# Fitting a Helical Minibinder to Haloacetate Dehalogenase

The target is haloacetate dehalogenase from the Terrabacteria group, an enzyme that removes the halogen from haloacetates; the chain used here may be one domain of it. The binder is a 94-residue minibinder with three helices. Each verdict on binding is computed from how a structure prediction model rates the interface, and the structures are predicted too; nothing here is measured.

Target sequence: MSMFANFKNLVIQTSEVKINLLKGGKGYPMLLLHGYPQTGVMWHKIAEKLAENFTVIIPDLRGYGDSDKPSGTANHSNYSKRVMAADQIEVMSQLGYEEFYLVGHDRGGRVAHRLSLDYPHKVKKLPLLDIAPTYQMYTTTNQQFASAYYHWFF

Starting binder sequence: MSEVEIDKIKAKDQLKALKDIADDIKNEKKGKDIDKLADIVDDAIDKAEEALDKAVKGGKSVKQVSKIYQNFLIIIINGLFAMLDYDDDDDDDD

In silico complex, binder last:
């Protein structure tokens, strides 16, 4: 039995590519963008805990996993972070999710960052008032460290 | 026991499981900066527990308590993924 036994596999056709994804859990939607392959036990445990509180959408980015792998153009523009982020907006829209939380991990983190910049109204913002001490700790205590991980703070 | 108290207990059980995951990642990874990431995650978990206790004591509704927990959970999960991305041989400011 797969560690993702409580997730369903779906394929969504965007305007350009087919995107393979896992969908699991109940609650407010969350888009979890990750790098491929994701085989670590800890990664899967984290995803399952998220699904206890959210409807979690875990796509394979274009060019990865079971998603379409179109040939690259001469300047690789069809694999830009903007194009990859647009895929995910189309996927979420077809699933009926016009606003969602966004989590990025590994190579998916760069796409998540691009997505948050290009579609700021689609990515649900955290109310800082209830979590301000923790957020301030991240931004003030370790700015050197945060520059390596800036893509997961939206 | 009230519904909001039951939900708080469930959230605290989830936070304990997340702390165990953070500890397992810390034990698997080596380097001075993984300890700092783990401390940030542990602090976020502690702050979530304090916020849940305060919200329930302050008479917040189930919906309000759930929202507080979800906001902290997003921070904690991003921190856990940052720990997973940590590269042990990335020592650092050489």
């Amino acid at each position: 039995m797969s560690m993702f036994a409580n997730f369903k596999n779906l394929v969504i056709q965007t305007s350009e590519v087919k995107i393979n994804l896992l969908k699991g859990g109940k609650g407010y939607p969350m888009l979890l963008l990750h790098g491929y392959p994701q085989t670590g036990v800890m990664w899967h445990k984290i995803a399952e805990k998220l699904a206890e509180n959210f409807t979690v959408i875990i796509p394979d980015l274009r060019g990865y996993g079971d998603s379409d792998k179109p040939s690259g153009t001469a300047n690789h523009s069809n694999y830009s972070k903007r194009v990859m982020a647009a895929d995910q907006i189309e996927v979420m829209s077809q699933l009926g999710y016009e606003e969602f939380y966004l989590v990025g991990h590994d190579r998916g983190g760069r796409v998540a960052h691009r997505l948050s910049l290009d579609y700021p109204h689609k990515v649900k913002k955290l109310p800082l008032l209830d979590i301000a001490p923790t957020y301030q700790m991240y931004t003030t205590t370790n700015q050197q460290f945060a520059s390596a991980y800036y893509h997961w703070f939206f | 026991m009230s519904e909001v108290e039951i939900d708080k207990i469930k959230a605290k059980d989830q936070l304990k499981a997340l702390k165990d995951i953070a500890d397992d990642i810390k034990n698997e990874k080596k380097g001075k900066d993984i300890d700092k990431l783990a401390d940030i995650v542990d602090d976020a978990i502690d702050k979530a527990e304090e916020a849940l206790d305060k919200a329930v004591k302050g008479g917040k509704s189930v919906k309000q308590v759930s929202k507080i927990y979800q906001n902290f959970l997003i921070i904690i999960i991003n921190g856990l993924f940052a720990m997973l991305d940590y590269d042990d041989d990335d020592d650092d400011d050489d």

The target site is mostly greasy, with polar and charged residues around it. Target helices supply M42, W43, K45, I46, K49, L50, E52, N53, F145 and Y149; strands add L32, Y101 and V103; loops add F54, D106, L126 and P127.

Binder helix 3 does most of the work. Its F81 sits among target L32, W43, I46, V103 and H105, while its D85 hydrogen-bonds to H105. Helix 1 lies along M42, K45, I46 and K49, and helix 2 makes only light contact. This starting design is the first reference.

## A17L, A44G and F81Y

On the binder, A17 (helix 1) lightly touches target K49, A44 (helix 2) brushes Y138, and F81 fills the greasy pocket described above. Would the A17→L, A44→G, F81→Y variant be a stronger or a weaker candidate for binding the target?

Much weaker, the model predicts, so the reference stays. The variant has no reliable predicted placement, and so no new contacts to read. Glycine tends to loosen helices, which may contribute, but the three swaps can't be separated.

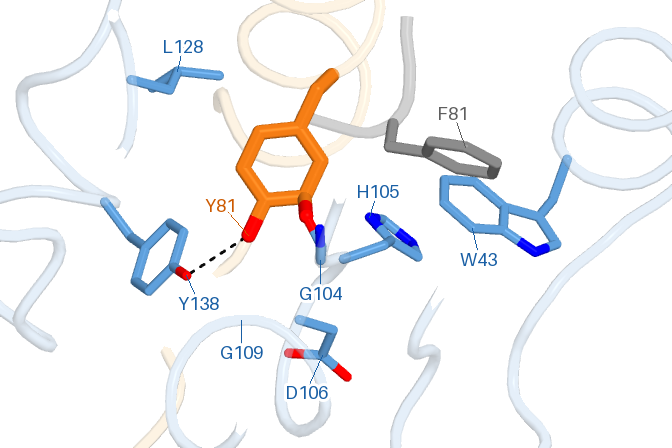
Binder F81→Y, with the old side chain gray, the new one orange and target residues including W43, H105 and Y138 blue. Here and below, any dashes link polar atoms that lie close in one sampled model; the description keeps to bonds found in a majority of the models.

## L37W, Y69E and Y86W

Binder L37 (helix 2) grazes target F145, Y69 (helix 3) grazes N53, and Y86, in the loop after helix 3, has no steady partner. How does combining L37→W, Y69→E and Y86→W change affinity for the target?

It probably lowers it, by a large predicted margin, and the reference is kept. The model can't place this variant dependably either. With so little contact at these positions beforehand, the contacts don't explain the size of the drop.

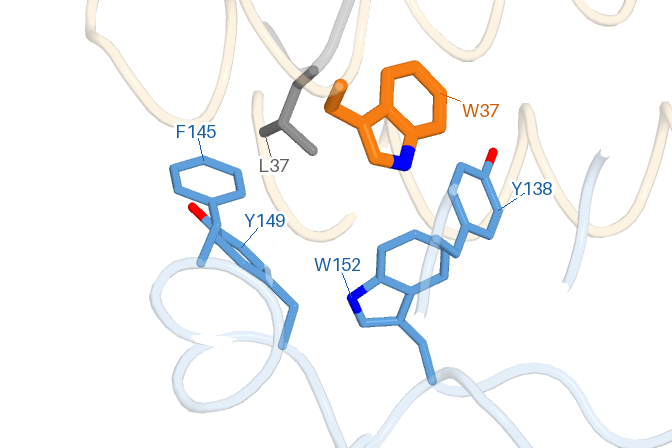
Binder L37→W, laid onto the earlier design's pose, near target Y138, F145, Y149 and W152.

## A44E

This variant changes only A44, the small helix 2 residue beside target Y138. If it isn't too much trouble, could you let me know whether A44→E is likely to hurt the interaction with the target?

Yes, it likely hurts it: the prediction is plainly worse, and the swap is dropped. The new contacts can't be read with confidence. One inference is that a longer, charged side chain suits this spot less well than a small, neutral one.

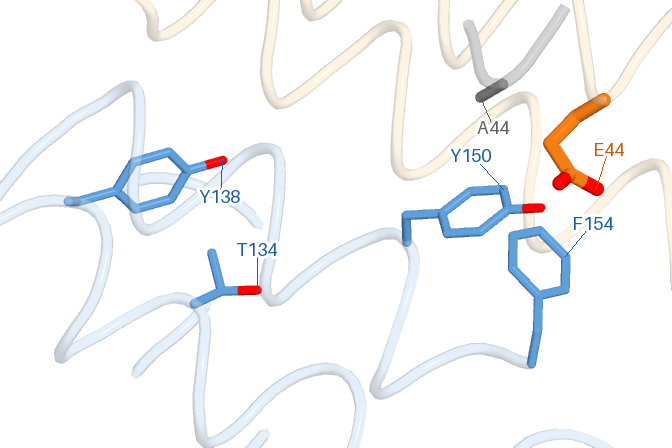
Binder A44→E, near target T134, Y138, Y150 and F154.

## I21M, L37N and L73D

Binder I21 (helix 1) packs against target K45 and I46, L37 barely reaches F145, and L73 (helix 3) packs against N53 and F54. Would the I21→M, L37→N, L73→D variant be a stronger or a weaker candidate?

Far weaker, by the model's estimate, so the reference is unchanged. No trustworthy pose emerges. Two of the swaps replace greasy side chains with polar or charged ones, a likely cost, though neither is tested alone.

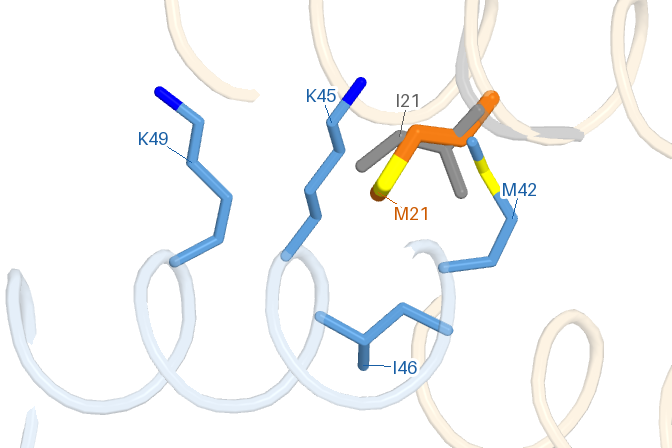
Binder I21→M, laid onto the earlier design's pose, near target M42, K45, I46 and K49.

## L84F

Binder L84, near the end of helix 3, packs against target M42, W43 and I46. How does L84→F alone change affinity for the target?

It probably lowers it, and sharply; L84 stays in the reference. The predicted position of the new side chain is too uncertain to list contacts. Phenylalanine is also greasy, so its larger size and ring shape may be the problem.

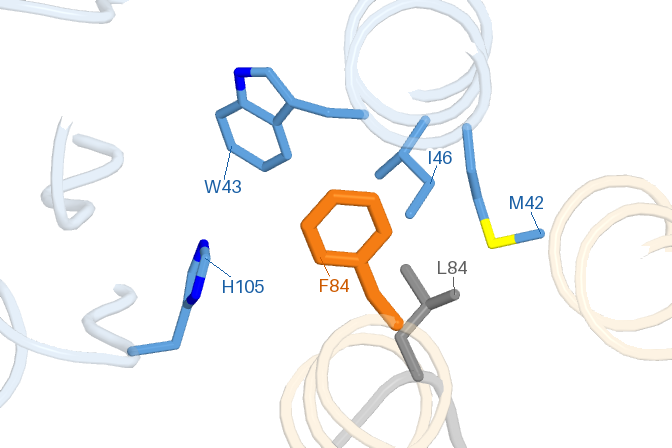
Binder L84→F, near target M42, W43, I46 and H105.

## I21Q and D24W

Both positions are on binder helix 1: I21 packs against target K45 and I46, and D24 against M42. Is the I21→Q, D24→W variant likely to hurt the interaction with the target?

Yes, the model expects a large loss, and neither swap is kept. It gives no firm picture of the new contacts. Glutamine is more polar than isoleucine, which may weaken the packing near I46, but D24→W could be responsible instead.

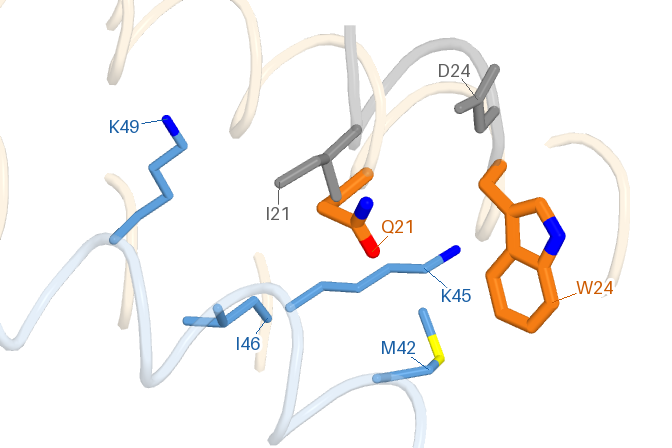
Binder I21→Q and D24→W, near target M42, K45, I46 and K49.

## D33S, I74A and I75H

Binder D33 is in a loop with no steady target contact. On helix 3, I74 packs against target F54, Y101 and L126, and I75 against L126, I131 and Y138. Would the D33→S, I74→A, I75→H variant be a stronger or a weaker candidate?

Weaker, it seems, by a plain margin, so the reference holds. The new interface is not predicted clearly. A likely factor is lost greasy surface, as alanine is smaller than isoleucine and histidine more polar.

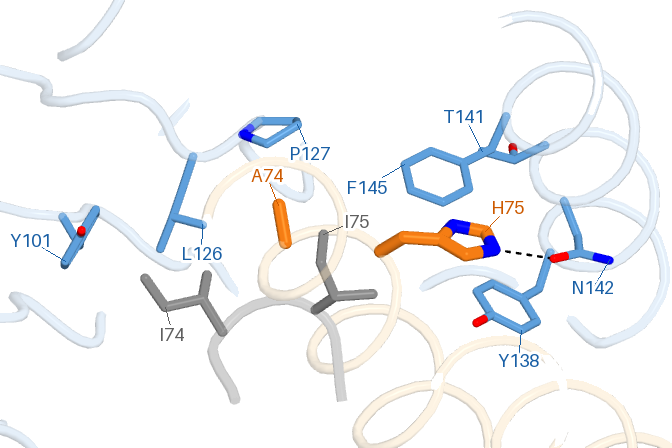
Binder I74→A and I75→H, near target Y101, L126, P127 and Y138.

## D24E, N71E and I74V

Binder D24 packs against target M42, N71 (helix 3) against L126 and P127, and I74 against F54, Y101 and L126. How does combining D24→E, N71→E and I74→V change affinity for the target?

It probably raises it, with a plain predicted gain, and all three swaps enter the reference. E24 keeps M42 and adds a salt bridge with K45; E71 keeps both its partners; V74 loses F54. The pose shifts, and F72, I75 and A82 each lose a contact. Glutamate's extra length may help it reach K45, but the gain belongs to the set.

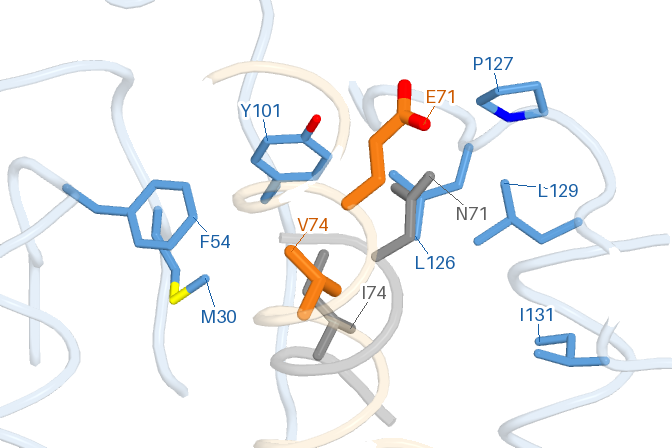
Binder N71→E and I74→V, near target F54, Y101, L126 and P127.

## Q70N

Binder Q70, on helix 3, packs against target F54. Made alone, is Q70→N likely to hurt the interaction with the target?

No, it should actually help: the prediction is plainly better, and N70 joins the reference. It still packs against F54 and now hydrogen-bonds to N53. The pose shifts again, bringing V74 onto F54, N78 onto W152 and L84 onto H105. The shorter polar side chain probably suits N53 better.

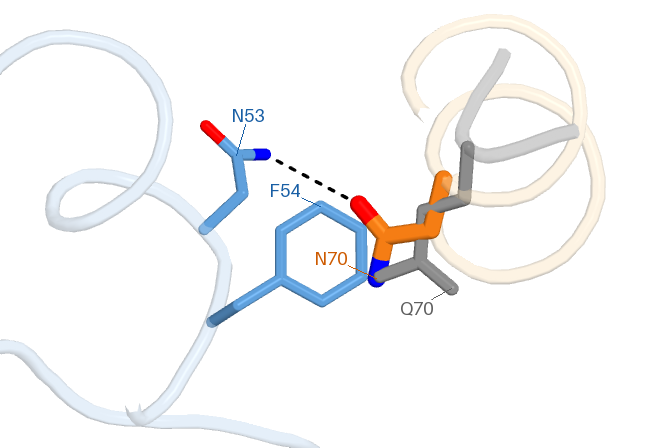
Binder Q70→N, near target N53 and F54.

## A17R

Binder A17 now packs against target K49. Would the A17→R variant be a stronger or a weaker candidate?

Much weaker, the model predicts, and A17 remains. R17 still packs against K49, but two positive charges now sit close together, and L84 loses H105. Charge repulsion is the likely reason.

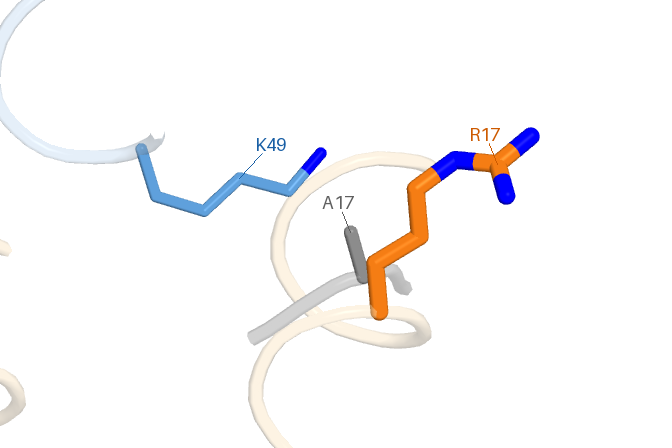
Binder A17→R, near target K49.

## I25A and E71A

Binder I25 (helix 1) packs against target M42, and E71 against P127. How does combining I25→A and E71→A change affinity for the target?

It probably lowers it a great deal, so the reference keeps both residues. The variant's pose can't be relied on. Both swaps shorten side chains that touch the target, so lost packing is a reasonable inference, with the blame unassigned.

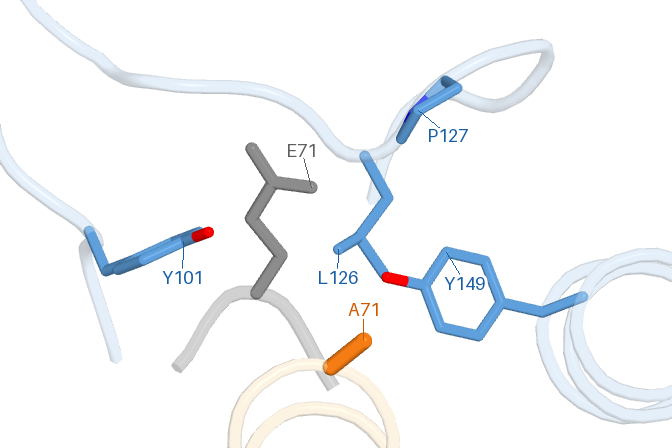
Binder E71→A, near target Y101, L126, P127 and Y149.

## L18A, L80E and Y86F

Binder L18 (helix 1) packs against target K49, L80 (helix 3) against I46, and Y86 lightly touches N142 and Q144. Is the L18→A, L80→E, Y86→F variant likely to hurt the interaction with the target?

Yes, badly, according to the model, and none of it is carried forward. The new contacts remain unresolved. A charge beside greasy I46 is a plausible cause, though L80→E is not tested alone.

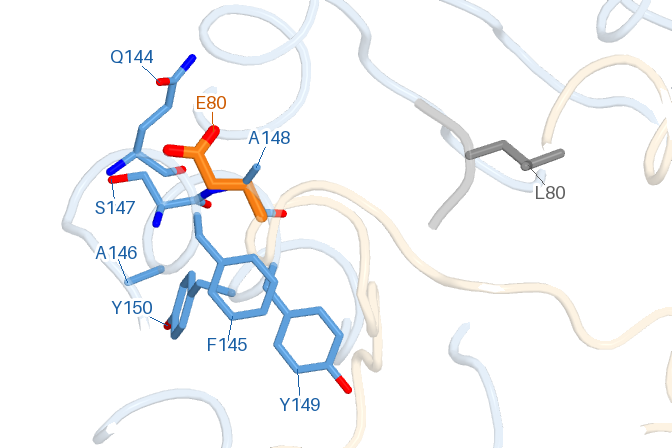
Binder L80→E, laid onto the earlier design's pose, near target F145, S147 and Y149.

## E24V, G79H and D85V

Binder E24 packs against target M42 and pairs with K45. G79 (helix 3) just touches W152, and D85 hydrogen-bonds to H105 and the backbone of D106. Would the E24→V, G79→H, D85→V variant be a stronger or a weaker candidate?

Far weaker, it seems, so the reference stands. No dependable pose is predicted. Valine can't replace the salt bridge or the side-chain hydrogen bonds, which probably matters, though the share of each swap is unknown.

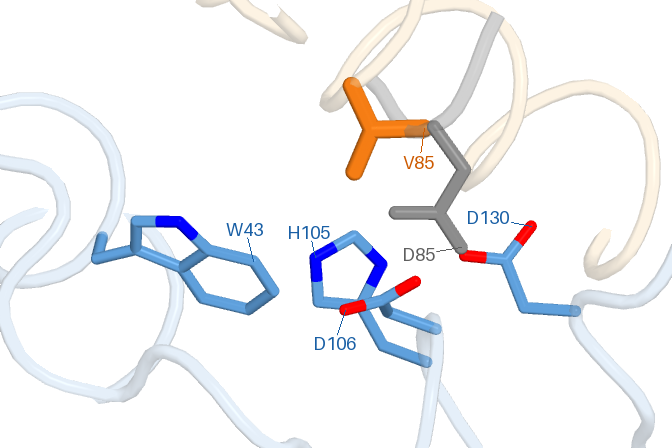
Binder D85→V, near target W43, H105, D106 and D130.

## I77A and G79Y

Binder I77 (helix 3) packs against target I46 and L50, while G79 only grazes W152. How does combining I77→A and G79→Y change affinity for the target?

It probably raises it, with a plain predicted gain, and both swaps join the reference. A77 keeps L50 but loses I46; Y79 packs against F145 and Y149; I21 picks up M42. Tyrosine's new aromatic contacts may outweigh the packing lost at 77, but the swaps come as a pair.

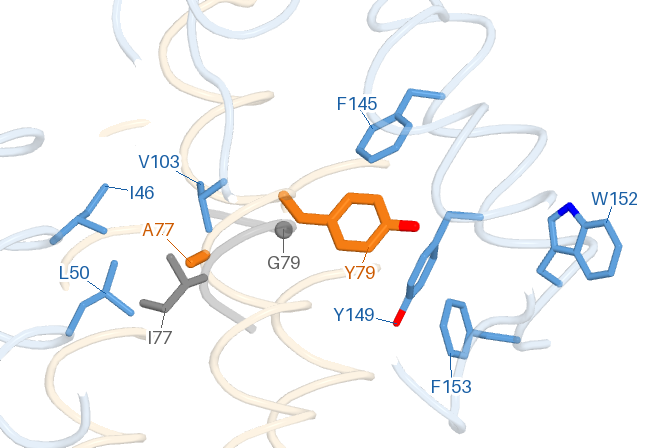
Binder I77→A and G79→Y, near target I46, L50, F145 and Y149.

## L18V, F81Y and Y86R

Binder L18 packs against target K49, F81 fills its greasy pocket, and Y86 packs against N142. Is the L18→V, F81→Y, Y86→R variant likely to hurt the interaction with the target?

No, the predicted interaction stays about the same, and the reference isn't replaced. V18 keeps K49. Y81 loses V103 but hydrogen-bonds to the backbone of W43 and A47, while R86 has no steady partner. The pose shifts, with contacts gained and lost elsewhere, so gains and losses may roughly cancel.

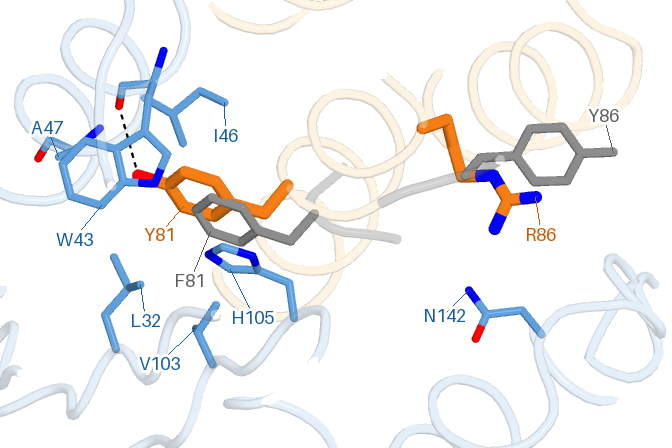
Binder F81→Y and Y86→R, near target W43, I46, A47, V103 and N142.

## The final design

The best design overall is the reference carrying D24→E, N71→E, I74→V, Q70→N, I77→A and G79→Y. It is predicted to be far better than the start.

Final binder sequence: MSEVEIDKIKAKDQLKALKDIADEIKNEKKGKDIDKLADIVDDAIDKAEEALDKAVKGGKSVKQVSKIYNEFLVIIANYLFAMLDYDDDDDDDD

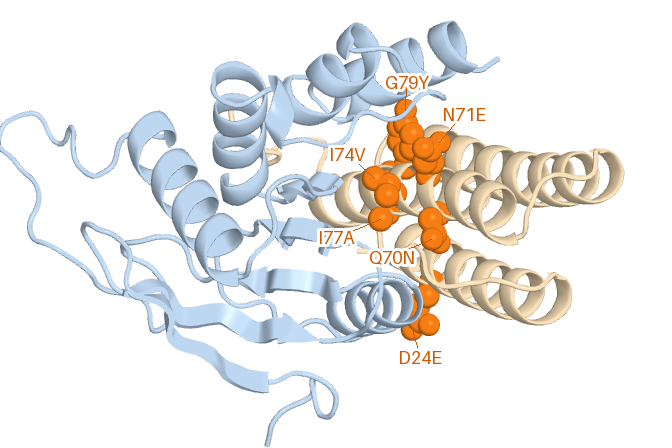
The whole final complex, with the target pale blue, the binder pale orange and the side chains that differ from the start shown as orange spheres.

## What this target wants from a binder

The predictions favor a greasy helix 3. F81 is its centre, among L32, W43, I46, V103 and H105; tyrosine may be tolerated there, since it appears in one equivalent variant and one much weaker one. L84 should stay leucine, as phenylalanine alone is costly. Position 74 accepts valine within an improved set, while alanine appears only in a weaker one. Tyrosine at 79 offers contact with F145 and Y149, though its gain is shared with I77→A.

Polar groups pay off where they have a partner. Asparagine at 70, beside N53, is the clearest case, because it is tested alone. D85, bonded to H105 and D106, looks worth keeping. Glutamate at 24 suits a site near K45, although the salt bridge is not among the final design's predicted contacts.

On helix 1, the predictions favor greasy residues at 21 and 25, near M42 and I46, and a small, uncharged one at 17: arginine there, beside K49, is strongly disfavored. On helix 2, glutamate at 44 is best avoided. Charges at 73 and 80 appear only in much weaker combinations, so they are doubtful choices rather than proven faults.